# Mutating a minibinder against a 2Fe-2S cluster-containing protein

The target was a 2Fe-2S cluster-containing protein from Gammaproteobacteria.

Target sequence: MKIHLIQRQITLDFDNQTSLLNFLEQHQIHHEYQCRSGYCGSCRVKIKKGKVSYADAPLAFIQPDEILLCCCRVESDLEIEL

Starting minibinder: GLPKEYYSRRPLRAFYLNQLRGMKAGEAKEALARMKKLRRMLKRAGVDPDLMKDFERYLKEFKRLVRQQ

Every structure, gain, loss and neutral result described here was computed rather than measured.

## Y6D + L38M

The first variant changed two binder residues. Y6, in the N-terminal loop, formed a backbone hydrogen bond to target Y39, while L38, in helix 2, lay against target Y39 and L59.

Together, the mutations were predicted to stabilize the complex, and this variant became the incumbent, the design to build on and compare against. D6 kept the backbone bond and added a hydrogen bond to target S37. M38 touched only target Y39, and binder P11 lost contact with target C40. The new polar contact or methionine's flexibility may have helped, but neither mutation was tested alone.

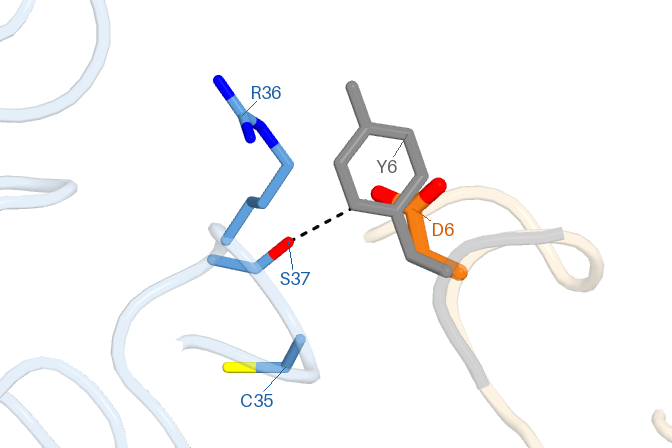
Y6D beside target C35, R36 and S37, with the old side chain in gray, the new one in orange and target residues in blue. Each close-up shows one of several predicted models, with close polar atoms joined by dashes; the text counts only contacts that most of the models share.

## F15N

In binder helix 1, F15 rested against both Y39 and L59 of the target. Replacing it with asparagine was predicted to destabilize the complex severely. No reliable binding pose emerged, probably because a small polar amide could not fill the space between these two largely hydrophobic side chains.

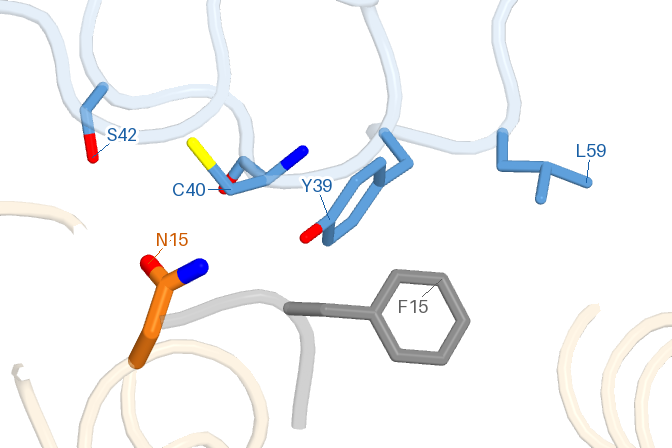
F15N laid onto the incumbent's pose, with target Y39, C40, S42 and L59.

## N18Y

Binder N18, also in helix 1, touched target A60 and F61 and hydrogen-bonded to the backbone of F61. Tyrosine here was predicted to destabilize the complex greatly, and the binder could not be placed with confidence. A short amide suits a close approach to the target backbone, whereas the much larger ring probably could neither fit nor reproduce the bond.

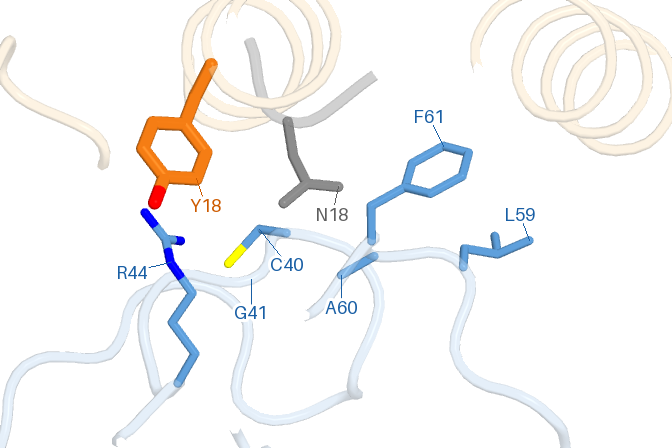
N18Y superimposed on the incumbent's pose, near target C40, R44, A60 and F61.

## M38R

This variant put arginine in place of binder M38, the helix 2 residue lying against target Y39. The mutation was predicted to destabilize the complex sharply and left the binding mode uncertain. Both leucine and methionine had been accommodated here, suggesting that a charge was costly in this nonpolar contact.

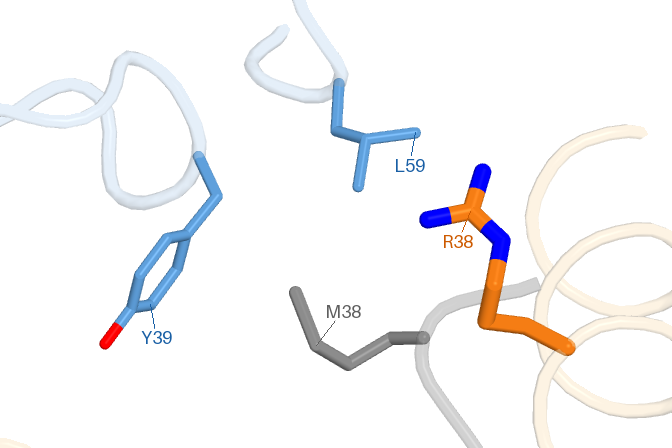
M38R overlaid on the incumbent's pose, with target Y39 and L59.

## P11Y + R21D

Both mutations fell in binder helix 1. P11 touched target Q34, C35 and Y39, while R21 formed a salt bridge with target E66 but sat near the like charge of target R44.

The pair was predicted to destabilize the complex strongly. D21 formed a salt bridge with target R44 and touched F61, and Y11 contacted target C35 and C40. Binder A25 reached target F61 and binder M41 reached target Y39, but binder Y7 and L12 lost their packing with Y39, and D6 lost its backbone bond to it. The bulky tyrosine may have displaced the binder's loop, although its effect could not be separated from that of R21D. An attractive new charge pair did not guarantee a better design.

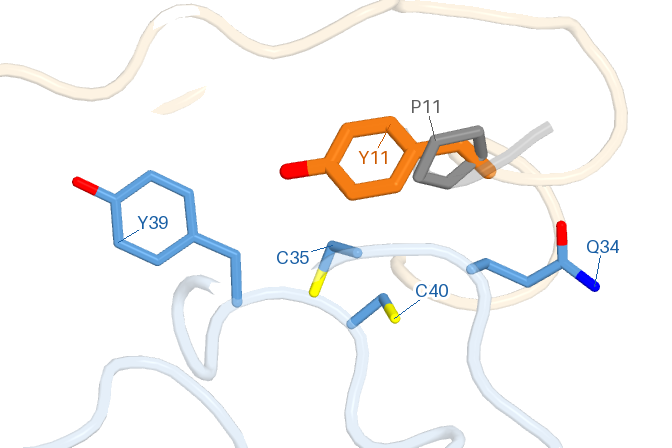
P11Y with target Q34, C35, Y39 and C40.

## D6K

Binder D6 hydrogen-bonded to target S37 and, through the backbone, to target Y39. Reversing this loop residue's charge with lysine was predicted to stabilize the complex, so K6 joined M38 in a new incumbent.

The backbone bond survived, while the bond to S37 disappeared and was apparently dispensable. Lysine gained no contact that would explain the improvement.

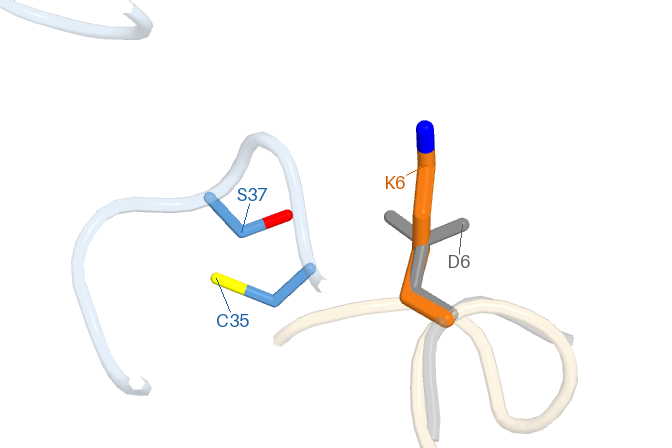
D6K beside target C35 and S37.

## P11I

Isoleucine replaced binder P11, which met target Q34, C35 and Y39 from helix 1. The predicted stability of the complex was essentially unchanged, and the incumbent stayed.

I11 retained target Q34 and C35 but not Y39, and binder L2 lost target S37 and Y39. Meanwhile, binder N18 reached target C40, and binder R21 and A25 reached target F61. These gains and losses may have roughly cancelled.

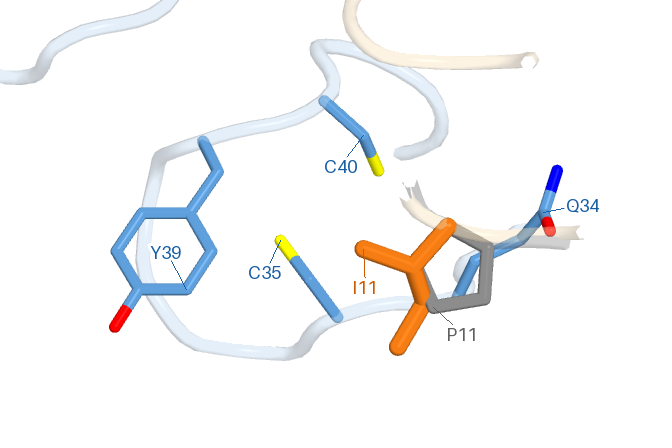
P11I among target Q34, C35, Y39 and C40.

## Y7V

From the binder's N-terminal loop, Y7 leaned against target Y39. Valine in its place was predicted to destabilize the complex markedly, and no dependable pose was found. The short, branched side chain probably lacked the reach and broad surface of the aromatic ring.

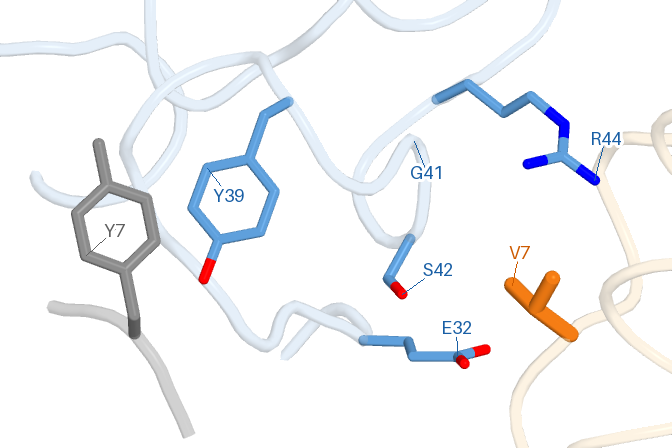
Y7V laid onto the incumbent's pose, with target E32, Y39, G41, S42 and R44.

## L2F + R34F

Binder L2, in the loop, touched target S37 and Y39. Binder R34, in helix 2, lay along target L59 and F61 and hydrogen-bonded to the L59 backbone. Changing both to phenylalanine was predicted to destabilize the complex greatly.

F2 contacted target R36 instead of leucine's partners. F34 preserved the packing but, with no side-chain donor, lost the hydrogen bond. Either change, or both, could have caused the decline.

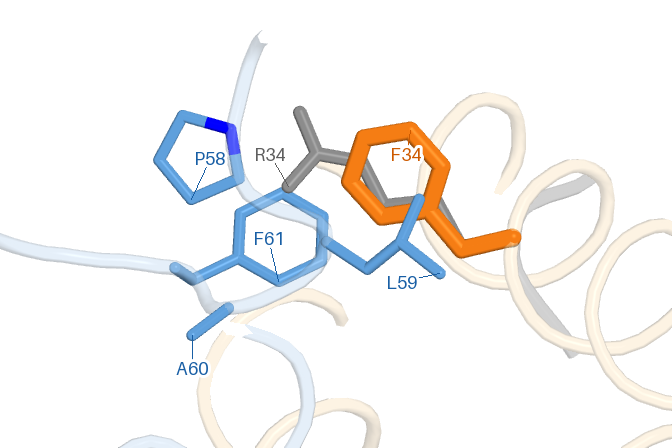
R34F with target P58, L59, A60 and F61.

## A31L

A31, in binder helix 2, had touched target F61 in the starting design. Enlarging it to leucine was predicted to destabilize the complex severely. The variant had no convincing bound arrangement, perhaps because the space beside F61 held little more than a methyl group.

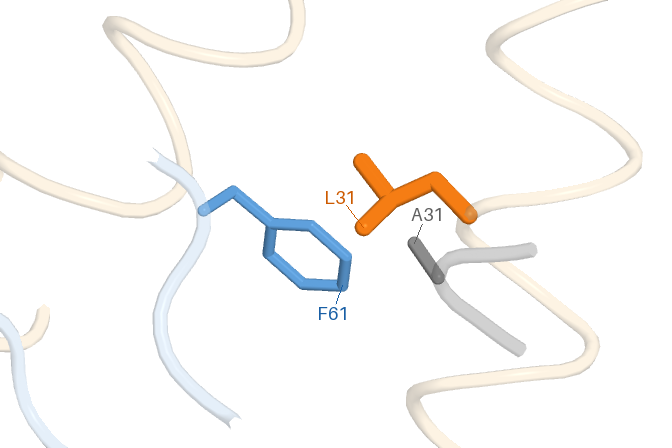
A31L beside target F61.

## L20K

L20, in binder helix 1, had no consistent contact with the target. Its mutation to lysine was predicted to stabilize the complex strongly, and K20 was carried forward with K6 and M38 as the incumbent.

Lysine did not engage the target consistently either, but binder R21 and A25 now rested on target F61. The benefit may have been indirect: a charged residue could have suited a solvent-facing position or shifted how the helix end sat. The contacts alone did not establish the cause.

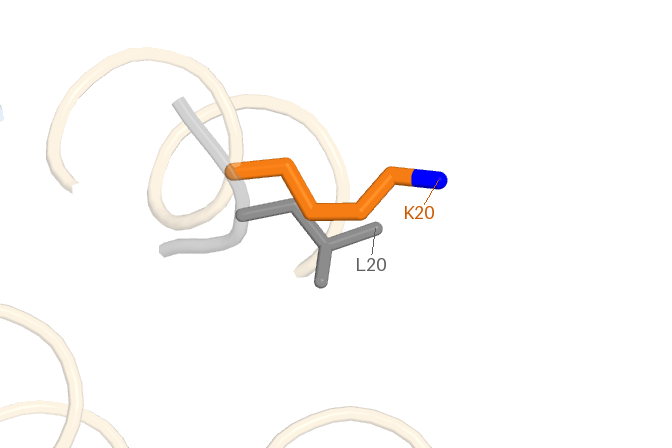
L20K, with no target residue near enough to be drawn.

## A25I

Binder A25, toward the end of helix 1, touched target F61. Isoleucine at this position was predicted to destabilize the complex.

I25 contacted target F61 and Q63, and binder R21 gained a hydrogen bond to Q63. Binder R34 picked up packing with F61 but lost its bond to the target L59 backbone. The added bulk may have nudged the helices into a less favorable fit despite the new contacts.

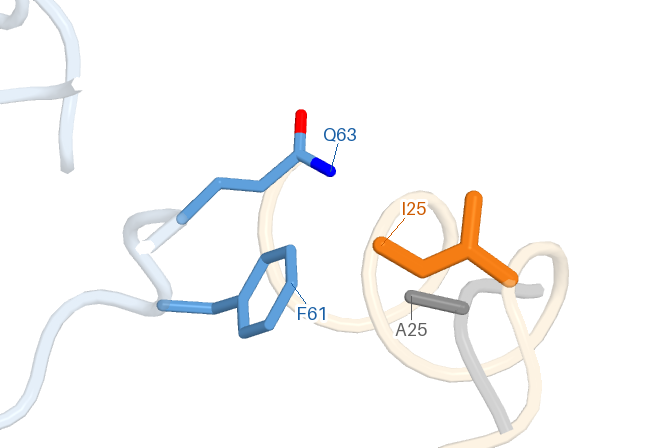
A25I with target F61 and Q63.

## L12V + Q19R

In binder helix 1, L12 only grazed target Y39, while Q19 hydrogen-bonded to the backbone of target L59. Mutating them to valine and arginine, respectively, was predicted to destabilize the complex sharply.

V12 packed against target Y39, and R19 traded the backbone bond for contact with target F61. Binder P11 reached target C40, and binder F15 reached F61. Binder N18 left F61 entirely and bonded to the C40 backbone, while binder R21 also lost F61. Disrupted bonding along the target's L59 to F61 backbone was a plausible cause, though neither mutation could be singled out.

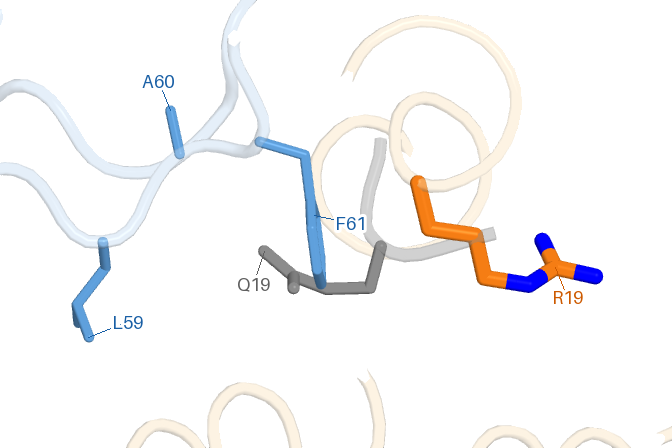
Q19R near target L59, A60 and F61.

## K36E

Binder K36, in helix 2, made no lasting contact with the target. Glutamate was predicted neither to stabilize nor to destabilize the complex appreciably, and it was not kept. E36 likewise found no steady partner, suggesting that charge mattered little here.

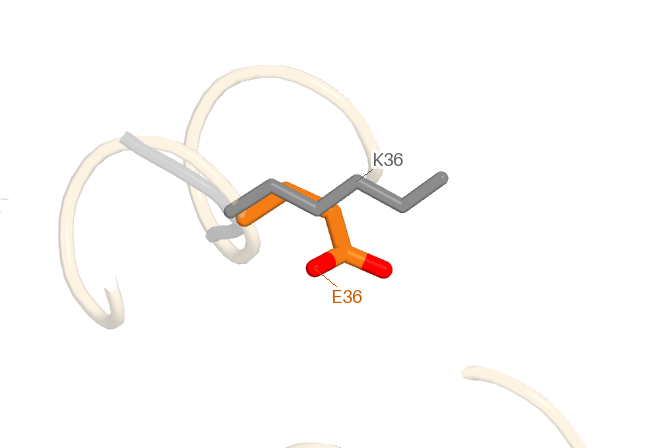
K36E, with no target residue close enough to show.

## F15H

Histidine replaced binder F15, the helix 1 ring contacting target Y39 and L59. The complex was predicted to remain about as stable as before, so the incumbent stood.

H15 kept both contacts and added a hydrogen bond to the Y39 backbone. Binder R34 lost its bond to target L59 and gained packing with target F61. Since histidine and asparagine are both polar, their different outcomes suggested that this site chiefly needed a flat ring of sufficient size.

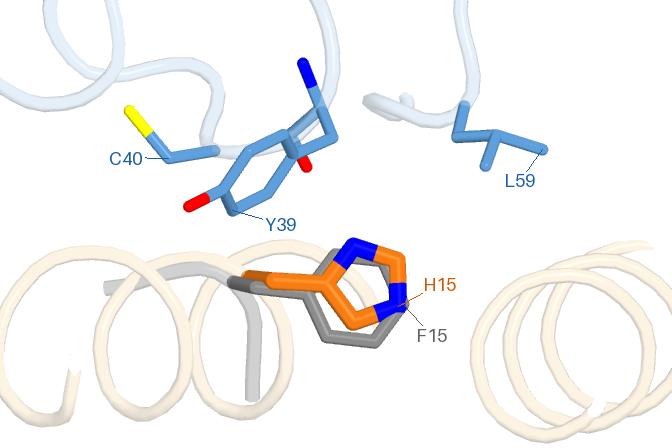
F15H with target Y39, C40 and L59.

## L12Y

Binder L12 made only glancing contact with target Y39 from helix 1. Substituting tyrosine was predicted to destabilize the complex.

Y12 settled against Y39, and binder N18 touched target C40. However, binder L2 lost target S37 and Y39, and binder K6 lost its backbone bond to Y39. The larger ring probably gained its contact at the expense of the N-terminal loop.

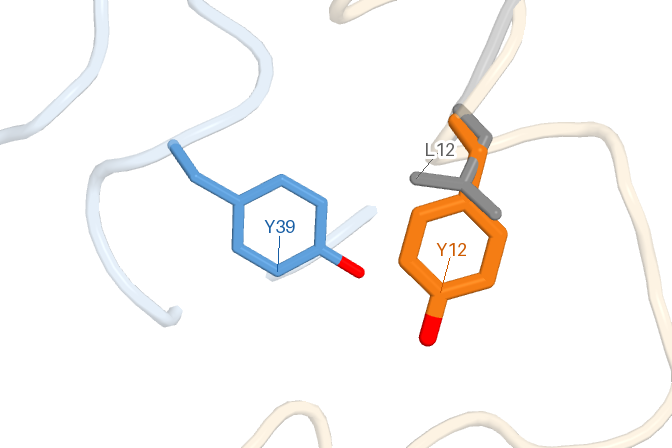
L12Y beside target Y39.

## Y6K + L20K + L38M

The best design overall was the incumbent established by L20K, carrying Y6K + L20K + L38M relative to the start. Together, these mutations were predicted to stabilize the complex greatly, and the interface was modelled with confidence.

Final minibinder: GLPKEKYSRRPLRAFYLNQKRGMKAGEAKEALARMKKMRRMLKRAGVDPDLMKDFERYLKEFKRLVRQQ

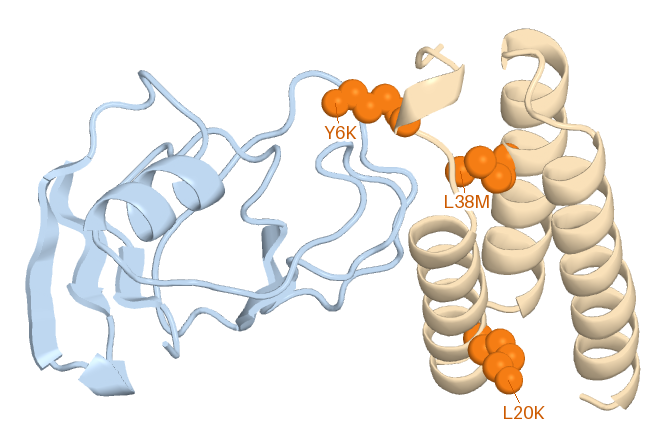
The whole final complex, with the target in pale blue, the binder in pale orange and side chains that differ from the start as orange spheres.

## What the predictions favored

The predictions favored a binder that surrounded target Y39 and L59 with aromatic and nonpolar side chains. On the binder, this meant tyrosine at 7, a ring at 15 (phenylalanine or histidine) and an uncharged, hydrophobic residue such as methionine at 38. Binder L2, K37 and proline or isoleucine at 11 supplied further packing, and lysine was preferred to aspartate at 6.

Along target L59 to F61, the favored design used binder N18, Q19 and R34 to hydrogen-bond to the backbone. It kept alanine at binder positions 25 and 31 near the target F61 ring, which binder R21 and E27 also touched. Away from direct contact, lysine was strongly preferred to leucine at binder position 20.

The changes to avoid in the binder were small replacements for the rings at 7 and 15, arginine at 38, and added bulk at 12, 18, 25 or 31. New contacts generally brought no predicted benefit when they came at the cost of the existing backbone hydrogen bonds.